User: Which surface of this bacterial anti-sigma factor antagonist does the minibinder cover?
Target: MKFTVDHDDNVVIFTLKEQRLDSSTAPEIKAELLIVCQPTISALVVDLSRVDYADSSCLSALLLAYRQLRDHNIPIALVGVRETIRNLFRISQMEWLFGFYPTVKAAMQELQAQSSS
Starting binder: MKISEEEKQEIISAYSKFMGSFVMGDDDPSDAFEEVFENVTGFSDDADAVDWFYDNDDEDEQLVVAIDIIIDIFQ

Predicted structure:
């Protein structure tokens, strides 16, 4: 199984189960990411804590998800992103598009804080 | 092929403009990047450029990631 999708109220939690995200796995993940990016959700949480390696195909999928959700002001939280993978977000100038958190719990706490301000 | 640091920064600057336009929903955001890329490198086909970057031992990771993202989005 390449991923799971869970819901907590209107928050979608997309959990990647693969340790390696490359061009062989990215098309299926991209398709499902874009399916869950509906205008009715309140946030997307993408859990990358099991991912050891990612390339540009992972970044492209997340960029398209961001573009699909931006018109509805729906935030995307990335969880457990390893430093080598986070560096890809920095050099591609995509780091500012997402919130980065160590755990799903931390991401959910921040999303609640944003709604109460 | 090797490009100067100044030429590399020119491509990265064009990528920054693409990224800003693309995330704002521009219908055709890649034209300006592709023009700068062709002017600096001489490549008019992104696939040829990617092959060139992957064939070089001292490839710049920032440039490789940038061109790969453009290709992945517009395939």
């Amino acid at each position: 199984m390449k991923f799971t999708v869970d819901h907590d109220d209107n928050v979608v939690i997309f959990t990647l189960k693969e340790q390696r995200l490359d061009s062989s796995t990215a098309p299926e993940i991209k398709a499902e990411l874009l399916i869950v990016c509906q205008p009715t959700i309140s946030a997307l949480v993408v859990d990358l804590s099991r991912v050891d390696y990612a390339d540009s195909s992972c970044l492209s999928a997340l960029l398209l998800a961001y573009r699909q959700l931006r018109d509805h002001n729906i935030p995307i939280a990335l969880v457990g992103v390893r430093e080598t993978i986070r560096n890809l977000f920095r050099i591609s100038q995509m780091e500012w598009l997402f919130g980065f958190y160590p755990t799903v719990k931390a991401a959910m706490q921040e999303l609640q804080a944003q709604s109460s301000s | 092929m090797k490009i100067s640091e100044e030429e590399k920064q020119e491509i990265i600057s064009a990528y920054s403009k693409f990224m800003g336009s693309f995330v704002m929903g521009d219908d055709d955001p890649s034209d300006a990047f592709e023009e700068v890329f062709e002017n600096v490198t001489g490549f008019s086909d992104d696939a040829d450029a990617v092959d060139w970057f992957y064939d070089n031992d001292d490839e710049d990771e920032q440039l490789v990631v940038a061109i790969d993202i453009i290709i992945d989005i517009f395939q």

Expert: It covers a mostly helical patch, where target Leu59, Leu63, Leu64, Ile91 and Met94 lie among serines and arginines. The binder meets it with helices 1 and 4. All structures and binding outcomes here are computed, not measured.

User: What does the binder variant Phe22→Lys + Ile69→Tyr do?

Expert: Phe22 rests against target Leu63, Leu64 and Arg67, and Ile69 against target Leu59. The variant underperforms badly in silico. No reliable pose emerges, but lysine plausibly suits neither the leucines nor the positive arginine.

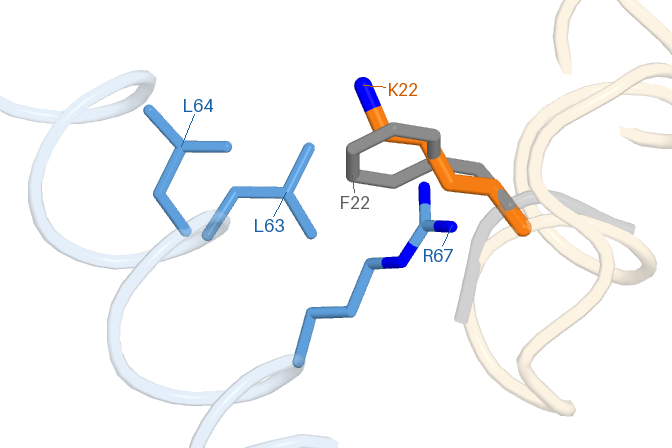
Phe22→Lys overlaid on the earlier pose beside target Leu63, Leu64 and Arg67, with the old side chain gray, the new orange and target residues blue. Only one of the repeated predictions is pictured each time, with dashes for its possible hydrogen bonds; a bond that most other predictions lack is treated as absent in the text.

User: And Tyr15→His + Phe22→Glu?

Expert: Besides Phe22, this replaces a tyrosine that touches target Ser92 and Gln93 and hydrogen-bonds to the Ser92 backbone. It is predicted to impair binding severely. The pose is uncertain, though the loss of two large aromatic side chains could explain the drop.

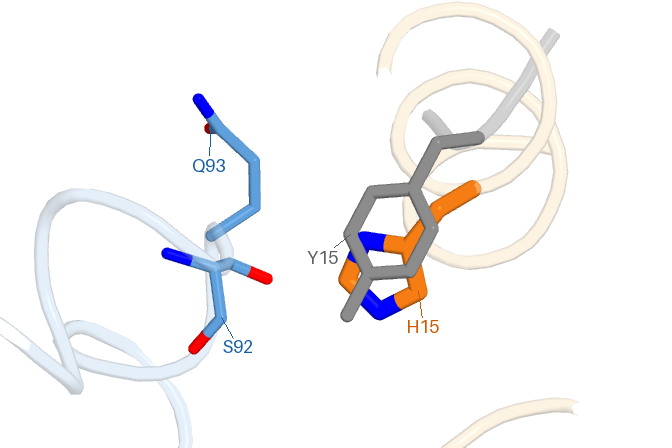
Tyr15→His near target Ser92 and Gln93.

User: What about Met19→Phe + Phe22→Thr?

Expert: Met19 lies against target Leu63 and Met94, sharing Leu63 with Phe22. The pair underperforms in silico. There is no dependable pose; perhaps a ring at 19 cannot make up for one removed at 22.

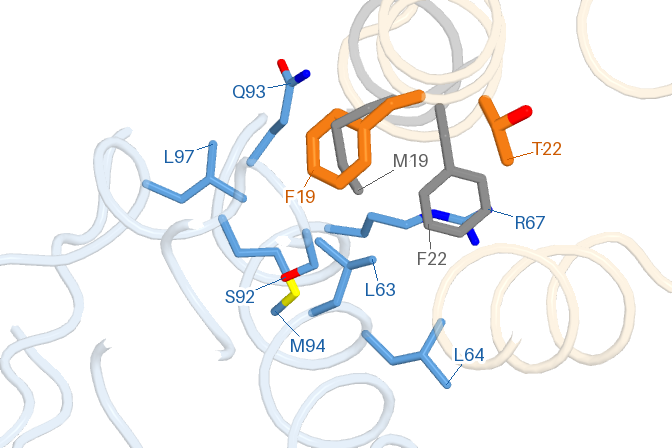
Met19→Phe + Phe22→Thr near target Leu63, Leu64, Arg67 and Met94.

User: How does Met19→Thr + Phe22→Lys + Val23→Met + Val65→Asn fare?

Expert: Beyond the contacts of Met19 and Phe22, Val23 meets target Tyr66, Trp96 and Leu97, with a backbone hydrogen bond to Arg70, and Val65 meets target Ile91. Predicted binding is greatly impaired. The binder finds no convincing placement, possibly because three hydrophobic contacts turn polar at once.

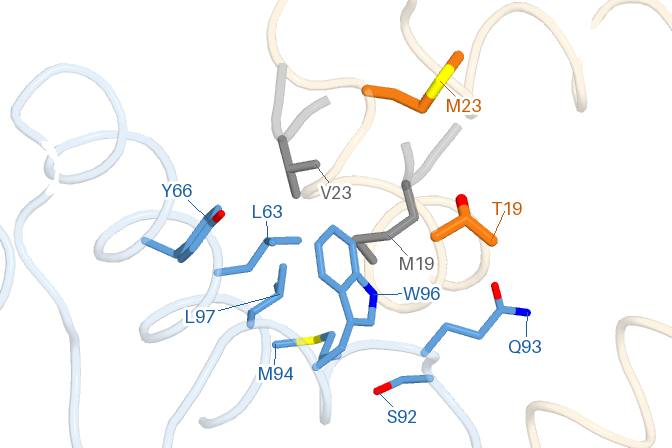
Val23→Met + Met19→Thr overlaid on the earlier pose near target Leu63, Tyr66, Met94 and Leu97.

User: And Ile12→Ala + Tyr15→Phe + Gln62→Asn + Ile69→Leu?

Expert: Ile12 grazes target Gln93, Tyr15 bonds to Ser92, Gln62 touches Ile91 and Ile69 touches Leu59. This variant underperforms the starting design in silico. Asn62 keeps its contact and Leu69 adds target Ser60, but Ala12 loses touch. Phe15 still packs, yet lacks the hydroxyl for the hydrogen bond, which may contribute.

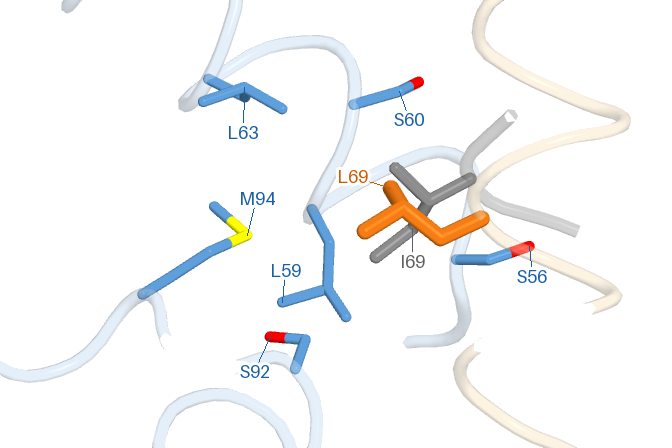
Ile69→Leu near target Leu59 and Ser60.

User: What happens with Met24→Ile + Ile69→Gln?

Expert: Met24 only brushes target Arg70, while Ile69 covers target Leu59. The change is predicted to impair binding. Without a trustworthy pose, a polar amide beside that leucine is only a suspect.

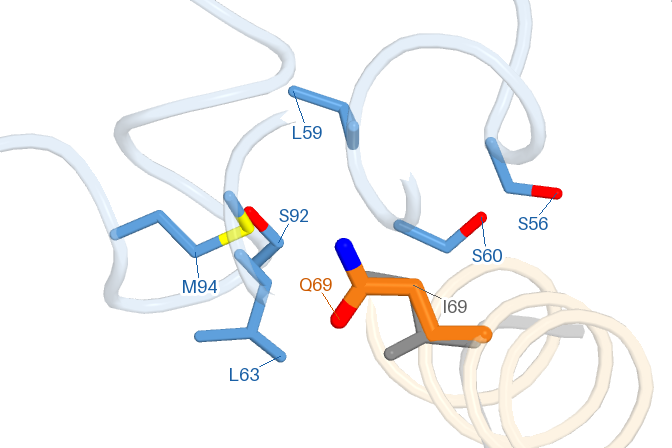
Ile69→Gln near target Leu59 and Leu63.

User: And Met24→Gln + Asp26→Trp?

Expert: Met24 has that light contact, and Asp26, in a loop, makes a backbone hydrogen bond with target Arg67. Predicted binding is about unchanged, so the starting design stays. Gln24 gains a backbone hydrogen bond with target Arg70, while Trp26 hardly reaches Arg67, perhaps an even trade.

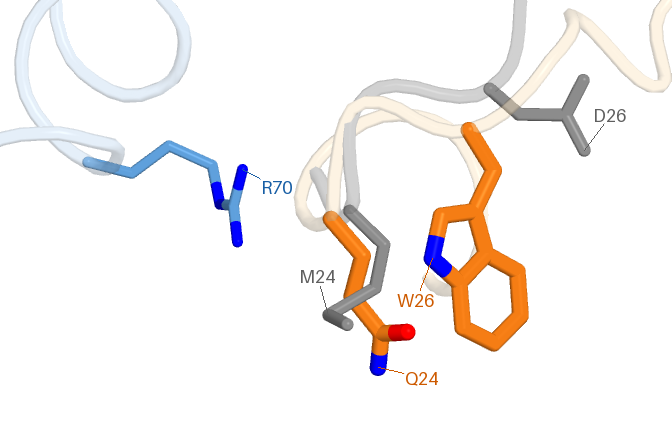
Met24→Gln + Asp26→Trp near target Arg70.

User: What of Val23→Ile + Asn39→Leu?

Expert: Val23 sits against target Tyr66, Trp96 and Leu97; Asn39, on helix 2, has no lasting target contact. The variant outperforms in silico and becomes the best design so far. Ile23 touches target Leu63 and Leu97 and keeps the Arg70 bond, while Leu39 stays clear.

The pose also shifts. Binder Glu59 forms a salt bridge with target Arg67, and binder Leu63 meets target Ser60 and Leu63, while binder Met19 leaves target Met94 and Glu61 leaves Ile91. The gain may reflect this reseating as much as isoleucine's extra carbon.

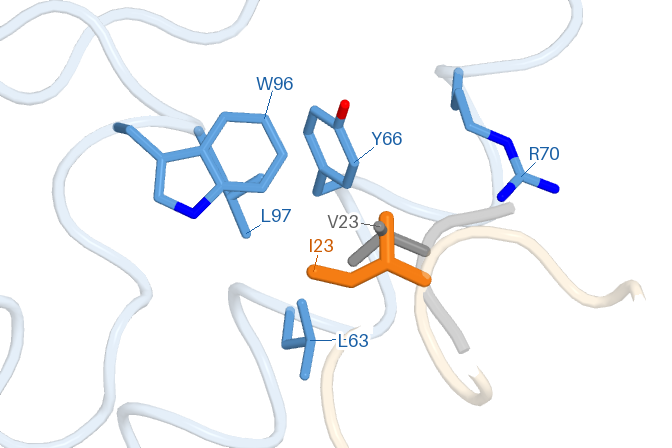
Val23→Ile among target Leu63, Tyr66, Trp96 and Leu97.

User: On that design, what does Met19→Leu + Pro29→Ala do?

Expert: Met19 now touches only target Leu63, and Pro29 makes no steady contact. The pair is predicted to improve binding, and both mutations are carried forward. Leu19 spans target Leu63 and Gln93, and binder Ile23 reaches target Tyr66. Leucine may fit more snugly, though Ala29, off the interface, could help by favoring helix 2.

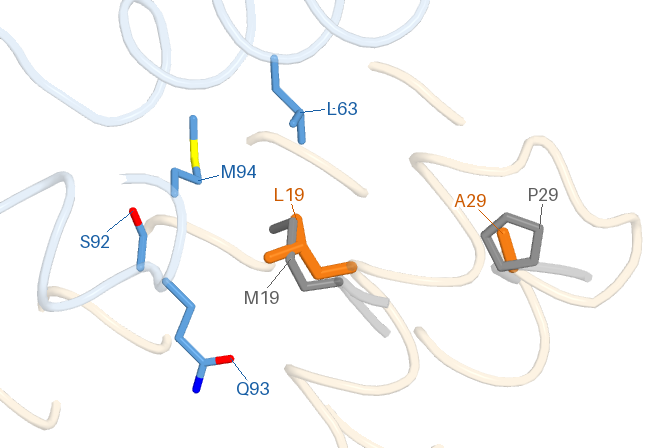
Met19→Leu + Pro29→Ala, with target Leu63, Gln93 and Met94.

User: And Ile67→Val + Asp68→Val?

Expert: Ile67 nestles against target Ser56, Leu59 and Ser60, and Asp68 hydrogen-bonds to Ser56. In silico, this underperforms the best design so far by a wide margin. Val67 loses steady contact, Val68 merely touches Ser56, and the pose shifts, breaking salt bridges to target Arg67 and Lys30. Isoleucine's reach may help hold helix 4 in place.

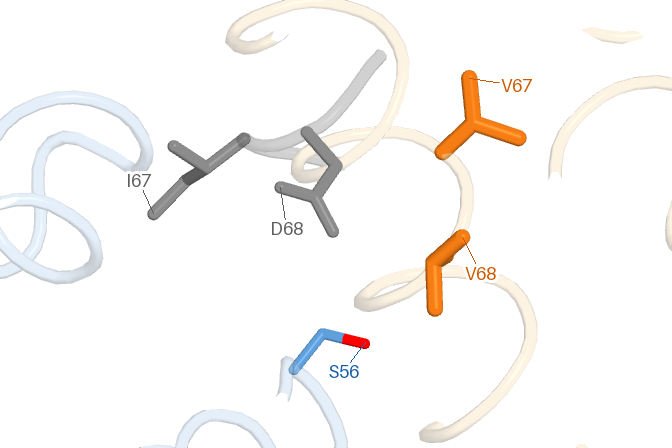
Ile67→Val + Asp68→Val near target Ser56, with the old binder overlaid on the new pose.

User: How about Ile11→Val + Ile12→Ser + Asp60→Glu + Val64→Glu?

Expert: Ile11 has no lasting contact, Ile12 skims target Gln93, Asp60 forms a salt bridge with Lys30, and Val64 skims Ser56, Ser57 and Ser60. Together the mutations outperform in silico, giving a new best design so far. Ser12 hydrogen-bonds to target Gln93, Glu60 keeps the bridge and reaches Leu64, and Glu64 touches Ser57 and bonds to Ser60. Val11 stays clear. Matching polar groups to a polar rim probably helps, but no mutation is tested alone.

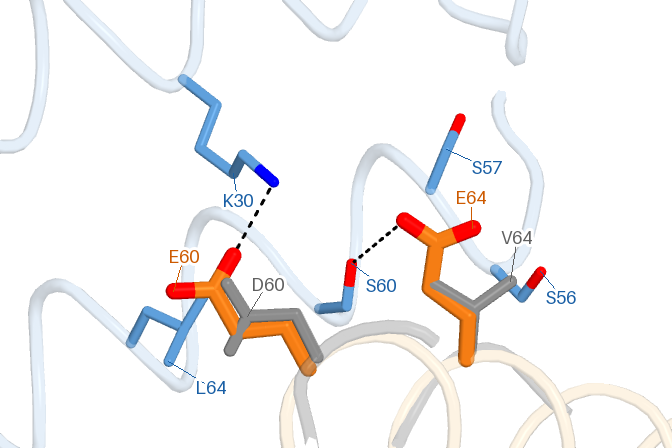
Val64→Glu + Asp60→Glu near target Lys30, Ser57, Ser60 and Leu64.

User: What does Ser30→Pro + Asp68→His do?

Expert: Binder Ser30 has no steady contact, while Asp68 bonds to target Ser56. The variant performs about equally in silico and is not kept. His68 scarcely touches Ser56, but binder Glu64 gains a hydrogen bond to target Ser57, possibly compensating.

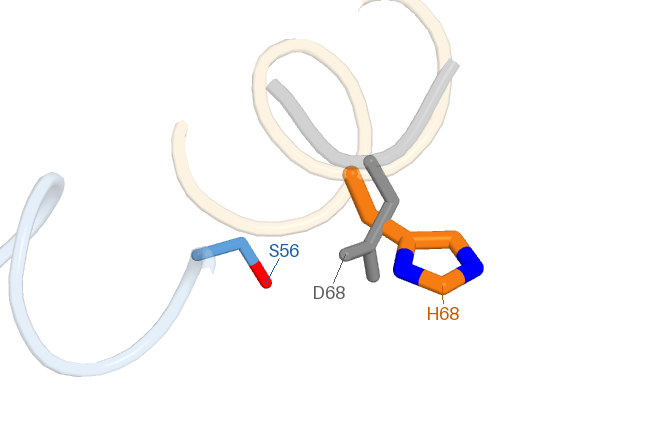
Asp68→His beside target Ser56.

User: And Met24→Gly + Val36→Ala?

Expert: Met24 now leans on target Arg70, and Val36 has no regular target contact. The prediction is impaired binding. Gly24 barely reaches Arg70, although binder Ile23 now touches it. Glycine may loosen helix 1, or the smaller Ala36 may weaken the binder's own packing.

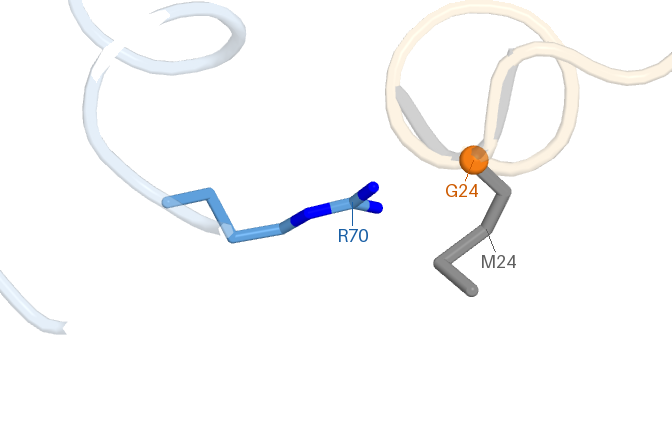
Met24→Gly beside target Arg70.

User: What about Ile23→Ala + Gln75→Val?

Expert: Ile23 contacts target Leu63, Tyr66 and Leu97, and the terminal Gln75 grazes Leu88 and Ile91. This variant underperforms heavily in silico. Val75 meets target Ile91, but Ala23 keeps only Tyr66, probably leaving a gap over the two leucines.

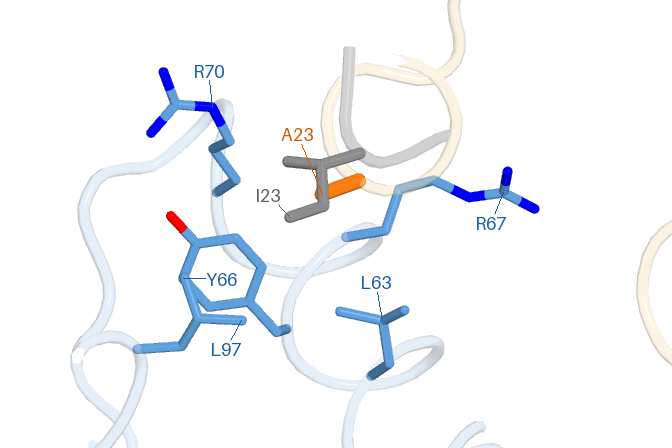
Ile23→Ala among target Leu63, Tyr66 and Leu97.

User: And Glu60→Trp + Ile67→Tyr?

Expert: Glu60 pairs with target Lys30 and touches Leu64; Ile67 sits on target Ser56, Leu59 and Ser60. The mutations are predicted to impair binding sharply. Trp60 keeps Leu64 but forfeits the salt bridge, and Tyr67 trades Ser60 for Ser92. The lost charge pair, an oversized ring at 67, or both could be responsible.

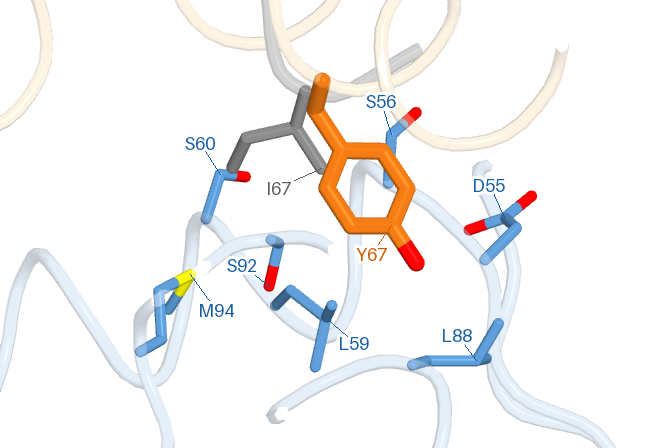
Ile67→Tyr near target Ser56, Leu59, Ser60 and Ser92.

User: How does Ser12→Tyr + Asp68→Gln compare?

Expert: Ser12 hydrogen-bonds to target Gln93, and Asp68 to target Ser56. Predicted binding holds roughly level, so neither mutation is kept. Tyr12 touches target Ile91 and Gln93 and bonds to the Ile91 backbone, while Gln68 preserves the Ser56 bond. Both positions seem to accept other polar side chains.

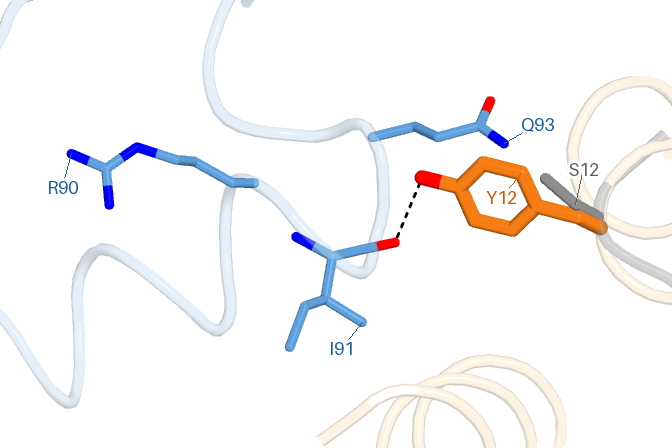
Ser12→Tyr near target Ile91 and Gln93.

User: Which design is best overall, and what does this target want?

Expert: The best combines Val23→Ile + Asn39→Leu, Met19→Leu + Pro29→Ala, and Ile11→Val + Ile12→Ser + Asp60→Glu + Val64→Glu. It far outperforms the start in silico, with a confidently predicted interface.
Final binder: MKISEEEKQEVSSAYSKFLGSFIMGDDDASDAFEEVFELVTGFSDDADAVDWFYDNDDEEEQLEVAIDIIIDIFQ

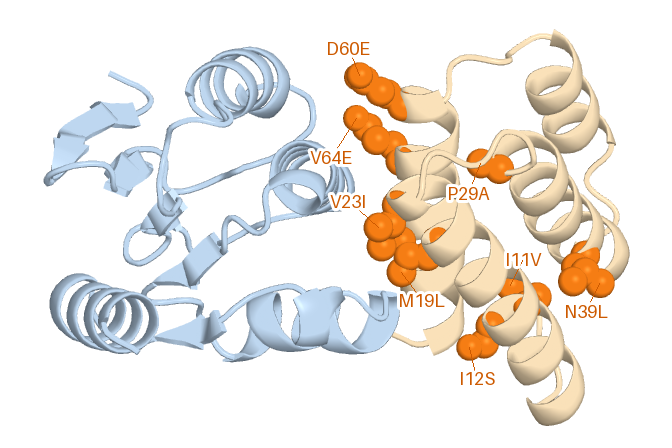
The final complex, with the target pale blue, the binder pale orange and side chains that differ from the start as orange spheres.

The predictions favor a hydrophobic center, with binder Leu19, Phe22, Ile23 and Leu63 around target Leu63, and binder Ile67 on target Leu59. Around it they favor polar partners: binder Tyr15 for the target's Ser92 backbone, Ser12 and Ser16 for Gln93, and Glu64 for Ser60. Acidic side chains at binder 59 and 60 match target Arg67 and Lys30. Binder positions 12 and 68 appear more forgiving.

Since every variant combines mutations, the warnings are inferences. The predictions argue against a polar or charged residue at binder 22, alanine at 23, glycine at 24, a smaller or much bulkier side chain at 67, and losing the hydroxyl at 15 or the negative charge at 60.